Interviewer: The target is a Belliella response regulator of citrate/malate metabolism, possibly just one domain of it: MNNINEFEAILLVDDDPVINMLNSKFLRRTGFLHKIWKFESGEEAFNYLSQILEQQKELTNKNPVLVLLDLNMPIYNGWDFLKNFENLNEHIKSHFRIVVLSSSCDGRDIDRANLDKNVHGYIIKPFSIESIDAIEKFFTYS

The starting design is an 89-residue minibinder: SNSESDLEKKYEKVLRVGKILVKGLLQEAKKKGKKIDEKEIEKIMKEAERDLRDIVELLFDVESEEQKERVMKKVMKEVKVWLRRYLKQ

A model of the two together, with the target as the first chain:
């Protein structure tokens, strides 16, 4: 992947609506053209993903959806999201790509996230222009 | 009180976000090879101000328009001072 616009949409999952707005503004300024969904809880974001099965509509777009996932959220944190995501139907999971976006620089959190087969990268906040470059590199074809 | 503490937390957050916005715009300008002169600083501050107004509207949603504008003026002044110090390093 050479361009972030190859994602059909981006889901911003962070309990802080200011961070969601700030990240959305950086994404738009870098030229992202598609839908950005903002979720203020991991549970709301997870319910969105799980509802695709219940709608009984096939996704016709072959491009994946990027999930920018915060780890530290109250009640339903990013680890809870990842645990429940693992149990989703493989067909649903194949439409999503998860990158962790967290303020945690704890090596244990980084290692744990990097060992999760559904996590494609780990970015430490704040989100920046360099974060866009990092995301594109996580998905570069060889 | 908790209300006064809440307003102070909101202010500090807007200031922090303002610095993040300006720093990101500065990195973008440098990546494009632009010389960071007074004209470029003014451009960066104008772009940051547009985005920061949306943040203030979000955080100060129950406060008056007069209070929101006071916050904007104060934060933009502090962010500009911070930017000039940052550039001298």
């Amino acid at each position: 992947m050479n361009n972030i616009n190859e994602f059909e949409a981006i889901l911003l999952v962070d309990d802080d609506p200011v961070i969601n707005m700030l990240n959305s503004k950086f994404l738009r300024r870098t030229g992202f053209l598609h839908k950005i969904w903002k979720f203020e809880s991991g549970e709301e974001a997870f319910n969105y993903l799980s509802q695709i099965l219940e709608q009984q509509k096939e996704l016709t777009n072959k491009n994946p959806v990027l999930v920018l996932l915060d780890l530290n959220m109250p009640i339903y944190n990013g680890w809870d999201f990842l645990k429940n995501f693992e149990n989703l139907n493989e067909h649903i999971k194949s439409h999503f790509r998860i990158v962790v976006l967290s303020s945690s620089c704890d090596g244990r959190d980084i290692d744990r996230a990097n060992l999760d087969k559904n996590v494609h990268g780990y970015i430490i906040k704040p989100f920046s222009i360099e974060s866009i470059d990092a995301i594109e590199k996580f998905f570069t074809y060889s | 009180s908790n209300s006064e503490s809440d307003l102070e937390k909101k202010y500090e957050k807007v200031l922090r976000v303002g610095k993040i916005l300006v720093k990101g715009l500065l990195q973008e300008a440098k990546k494009k090879g632009k010389k960071i002169d007074e004209k470029e600083i003014e451009k960066i501050m104008k772009e940051a101000e547009r985005d920061l107004r949306d943040i203030v509207e979000l955080l100060f949603d129950v406060e008056s328009e007069e209070q929101k504008e006071r916050v904007m003026k104060k934060v933009m002044k502090e962010v500009k001072v911070w930017l000039r110090r940052y550039l001298k390093q």

How does it sit?

Designer: Two helices lie against the target. From the first, V17, I20 and L21 cover target L22, with I20 also reaching P126 and L21 reaching F26, while L25 rests against target R29. From the second, I55, L58 and L59 gather around target V18. Salt bridges join binder K13, E28 and K31 to target D16, R29 and D133 respectively, and binder D51 and D54 to target K25. All structures and binding effects here are computed, not measured.

Interviewer: Does L59S send predicted binding up, down or nowhere?

Designer: Down. L59, on the second helix, leans on target V18, which serine hardly reaches. A small polar side chain probably leaves that hydrophobic spot poorly covered.

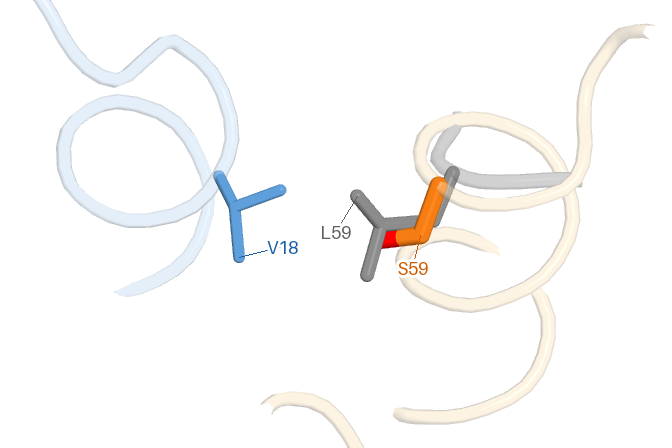
L59S beside target V18, with the old side chain gray, the new one orange and target residues blue. Dashes in these pictures mark polar contacts in a single prediction; the text follows the consensus of the predictions, so the two can differ.

Interviewer: Should I20T+E47K bind worse than the best design so far?

Designer: Yes, far worse in the prediction. Threonine keeps target P126 but loses L22, although binder I55 picks up L22. On the second helix, E47 grazes target R29, whereas lysine finds no stable partner. Reduced hydrophobic cover or a positive charge near arginine could each be responsible.

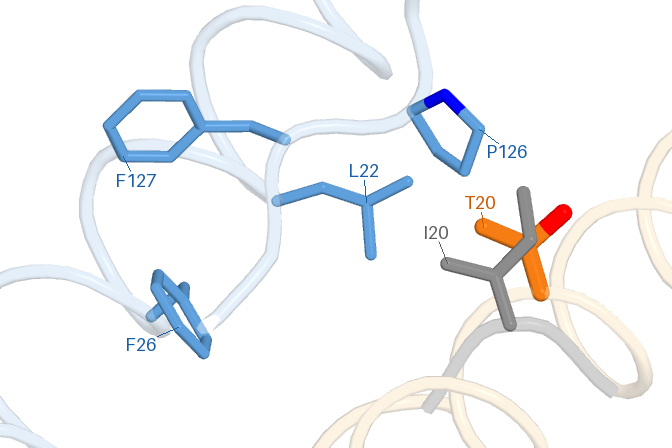
I20T with target L22, F26, P126 and F127.

Interviewer: Does D51E retain, exceed or fall short of the start's predicted binding?

Designer: It retains it. The longer acid still lies against target K25 but moves its salt bridge to R29, and binder I20 slips off target L22. Trading one basic partner for another seems to gain nothing, so D51 stays.

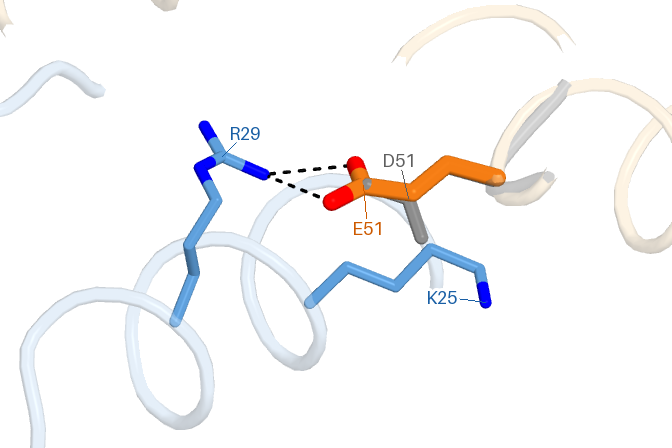
D51E with target K25 and R29.

Interviewer: Would the binder do better or worse after L21Y+K31H?

Designer: Better, by prediction, so both mutations carry forward. Tyrosine keeps target L22 but gives up F26. Histidine replaces the salt bridge to target D133 with a hydrogen bond and settles against I129. Binder V17 also gains target V18, while I20 loses L22. The added packing may help, but neither mutation can take the credit alone.

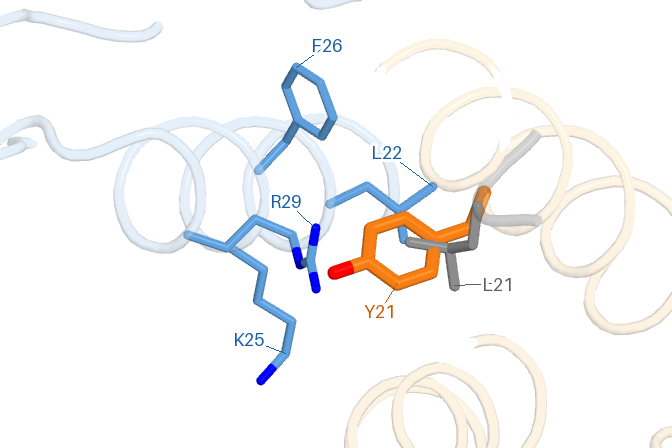
L21Y with target L22, K25, F26 and R29.

Interviewer: With L59V, is modelled binding increased, decreased or unchanged?

Designer: Essentially unchanged, and L59 stays. Valine only skims target V18, and binder I55 loses that contact too. Serine also hardly reaches V18 yet fares worse, so hydrophobic character or helix stability may matter more here than direct contact.

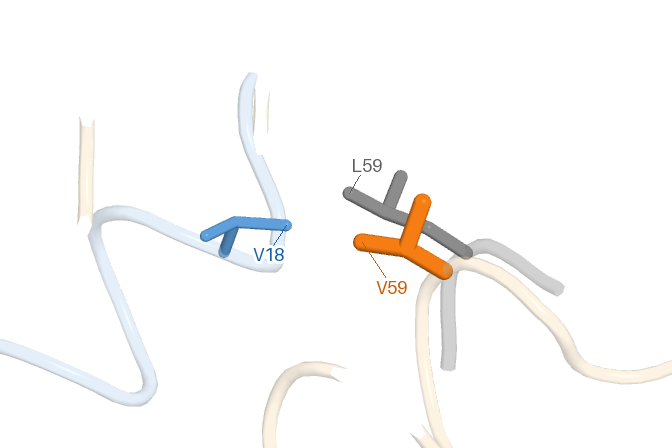
L59V beside target V18.

Interviewer: Is E28N+L59F expected to bind more tightly or more loosely than the best design so far?

Designer: Much more loosely. The variant has no reliable placement, so its contacts are unknown. Asparagine removes the charge that pairs with target R29, and phenylalanine may crowd target V18, but both explanations are guesses.

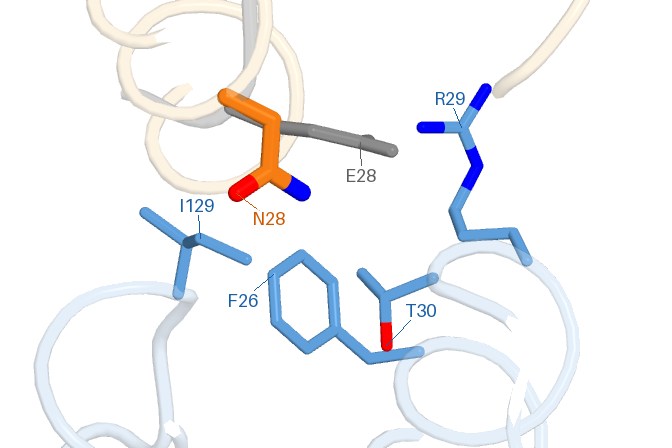
E28N, with the variant laid onto the earlier design's pose, near target F26, R29, T30 and I129.

Interviewer: Up, down or flat for E47T+L58V?

Designer: Down, in the model. In the best design so far, E47 forms a salt bridge with target R29; threonine merely rests against it. L58 spans target P17, V18 and M21, while the shorter valine reaches only M21. Either loss could matter.

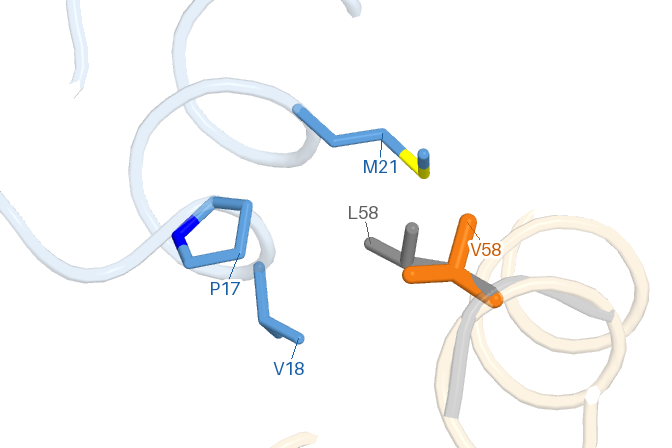
L58V with target P17, V18 and M21.

Interviewer: Should V17A+E47Q bind worse than the best design so far?

Designer: No, the prediction is about level, and neither mutation is kept. Alanine largely withdraws from target V18 and L22, and binder K13 and L58 also lose V18. Glutamine packs and hydrogen-bonds with target R29, perhaps substituting for the salt bridge. The contacts don't explain why the lost packing costs so little.

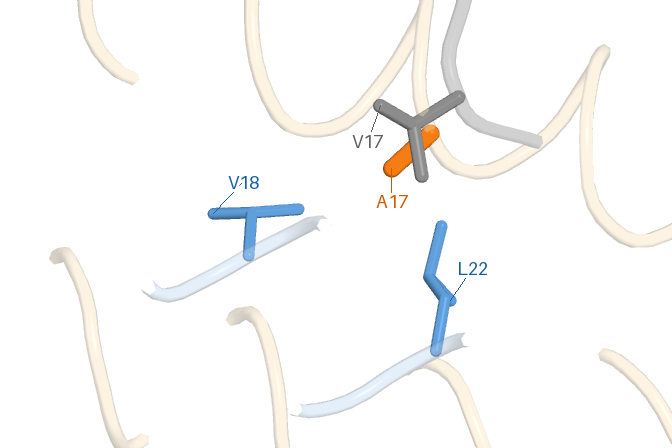
V17A with target V18 and L22.

Interviewer: Does I20L match, exceed or fall short of the best design so far?

Designer: Its predicted binding falls short. Both side chains touch target P126, so the contacts offer no explanation. Isoleucine's branching near the backbone may simply fit this site better.

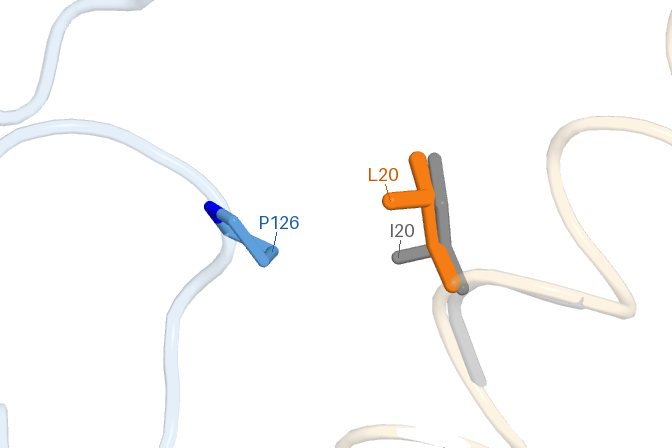
I20L beside target P126.

Interviewer: Better or worse after I20L+I55M?

Designer: Far worse, apparently, with no trustworthy predicted pose. I55 ordinarily nestles among target V18, M21 and L22. Since I20L alone costs less, the longer, more flexible methionine probably adds to the damage, at least in this combination.

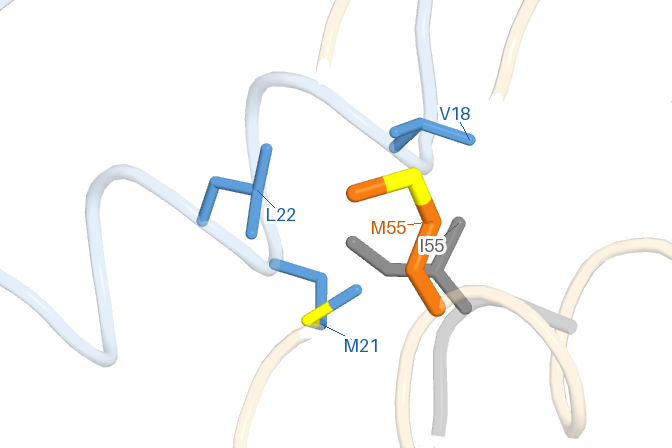
I55M with target V18, M21 and L22.

Interviewer: How would you classify the effect of E47D on binding?

Designer: Increased, in the prediction, and it joins the best design so far. Aspartate keeps the salt bridge with target R29 and also packs against it. The shorter acid may hold the arginine more snugly, even though binder K43 now brings a positive charge close by.

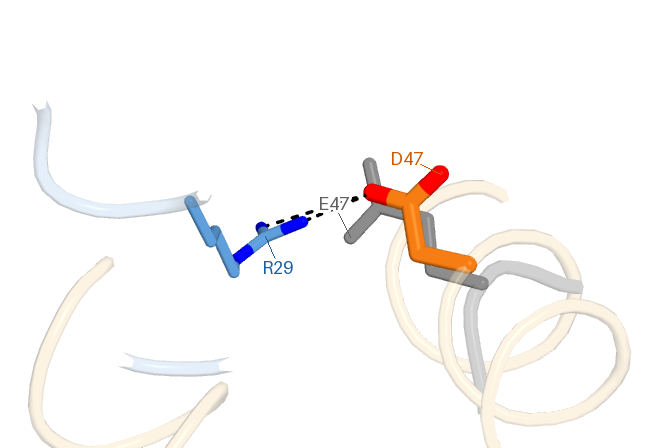
E47D beside target R29.

Interviewer: Tighter or looser with Q27G+E28L?

Designer: Tighter, as modelled, and both carry forward. Leucine gives up the salt bridge to target R29, keeps the packing against F26, R29 and T30, and adds I129. Position 27 is marginal: glutamine brushes target S128 and I129, glycine only I129. Meanwhile binder D51 switches its salt bridge from target K25 to R29, Y21 gains K25, and binder K43 no longer sits near R29. Leucine plausibly suits this largely hydrophobic patch, though glycine's share is not isolated.

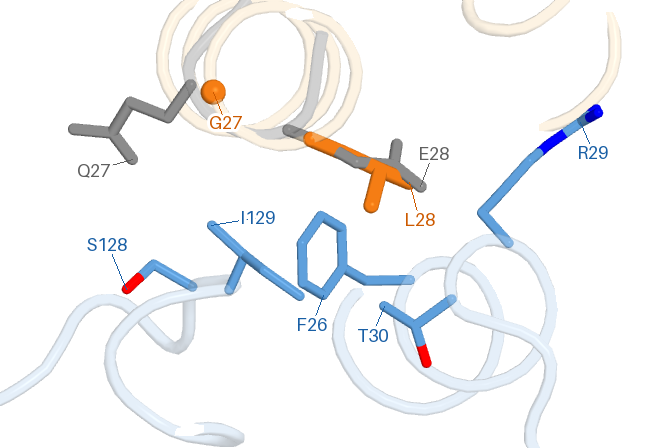
E28L and Q27G with target F26, R29, T30, S128 and I129.

Interviewer: Does G24M+R50V move predicted binding up, down or neither?

Designer: Neither, so it is set aside. Glycine scarcely meets target F26, whereas methionine reaches L22, F26 and F127. Valine removes a positive charge near target R29, and binder D47 gains a backbone hydrogen bond with that arginine. However, binder I20 loses target P126, which may cancel the gains.

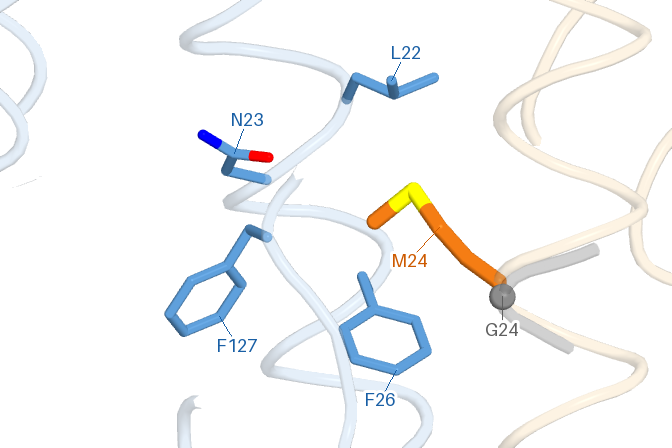
G24M with target L22, N23, F26 and F127.

Interviewer: Should Y21F+D47E bind worse than the best design so far?

Designer: No, it should bind about equally, and Y21 and D47 stay. Phenylalanine covers target L22, K25 and F26 as tyrosine now does, but lacks its hydrogen bond to the K25 backbone. Glutamate keeps the packing and salt bridge with target R29 and adds a backbone hydrogen bond, while binder L25 loses target F26. Aspartate's advantage may therefore depend on its surroundings.

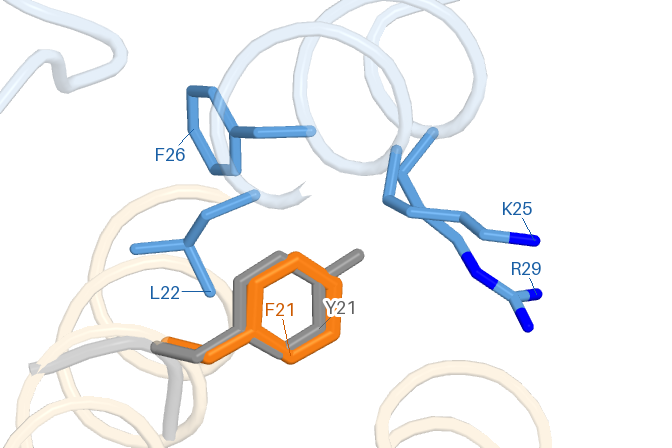
Y21F with target L22, K25, F26 and R29.

Interviewer: Does Y21H retain, exceed or fall short of that predicted binding?

Designer: It retains it, without displacing tyrosine. Histidine also covers target L22, K25 and F26 without the hydrogen bond. Binder D47 gains a backbone hydrogen bond with target R29, and I55 loses V18. A ring at position 21 seems sufficient, with the hydroxyl optional.

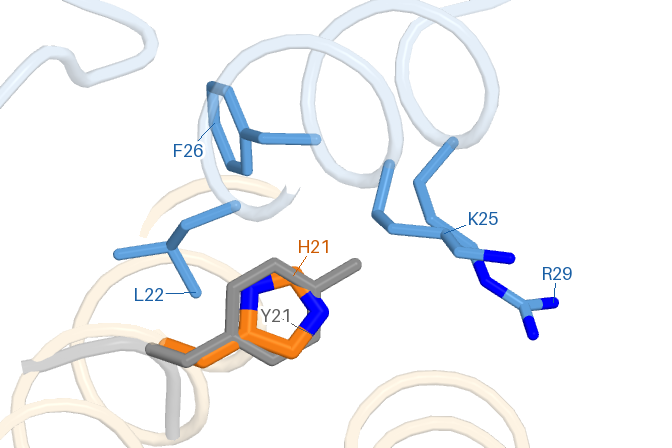
Y21H with target L22, K25, F26 and R29.

Interviewer: Would binding be better or worse after L25H+K32R?

Designer: Much worse, by prediction. Histidine still meets target F26 and R29, but binder Y21 loses F26 and I55 loses V18. Position 32 stays peripheral, with lysine grazing target R29 and arginine grazing R29 and T30. A polar ring replacing leucine may unsettle the neighboring packing, though the arginine cannot be ruled out.

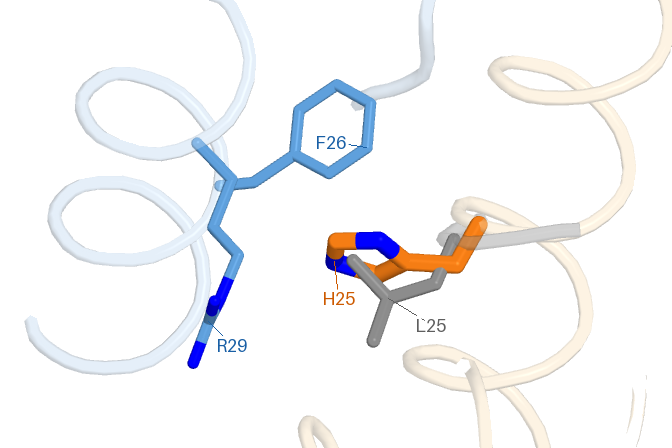
L25H with target F26 and R29.

Interviewer: Is binding increased, decreased or unchanged by G27N+H31S?

Designer: Predicted to be about unchanged, so neither is adopted. Asparagine, like glycine, only brushes target I129. Serine keeps histidine's contact with I129 but loses the hydrogen bond to target D133, suggesting that bond is dispensable here.

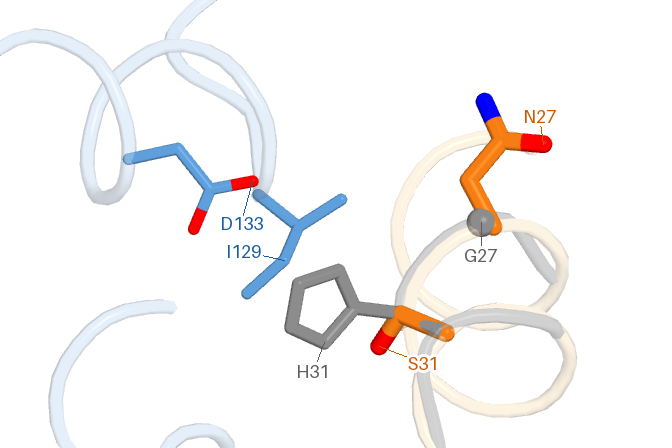
H31S and G27N with target I129 and D133.

Interviewer: Which design comes out best overall?

Designer: The one carrying L21Y+Q27G+E28L+K31H+E47D. It has a confidently modelled interface and is predicted to bind far better than the start. Its sequence is: SNSESDLEKKYEKVLRVGKIYVKGLLGLAKHKGKKIDEKEIEKIMKDAERDLRDIVELLFDVESEEQKERVMKKVMKEVKVWLRRYLKQ

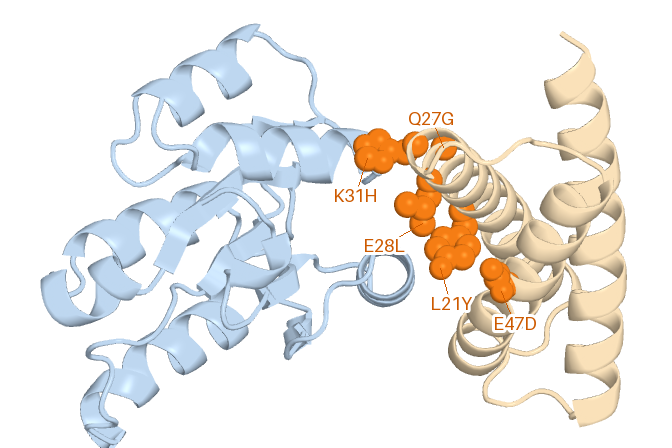
The whole final complex, with the target pale blue, the binder pale orange and side chains that differ from the start as orange spheres.

Interviewer: What does this target want from a binder?

Designer: The predictions favor hydrophobic cover flanked by acids. On the first helix, that means isoleucine at 20 against target P126, a ring at 21 over L22, K25 and F26, and leucines at 25 and 28 around F26 and R29. On the second, I55, L58 and L59 cover the patch around target V18, while aspartates at 47, 51 and 54 pair with target R29 and K25. Binder positions 17, 24, 27 and 31 appear more forgiving.

The predictions disfavor leucine at binder position 20 and serine at 59. On the weaker evidence of paired mutations, they also argue against threonine at 20, histidine at 25, asparagine at 28, lysine or threonine at 47, methionine at 55, valine at 58 and phenylalanine at 59. Extra contacts alone are not enough: the favored designs keep well-fitting hydrophobic side chains in the center and negative charge beside the target's basic residues.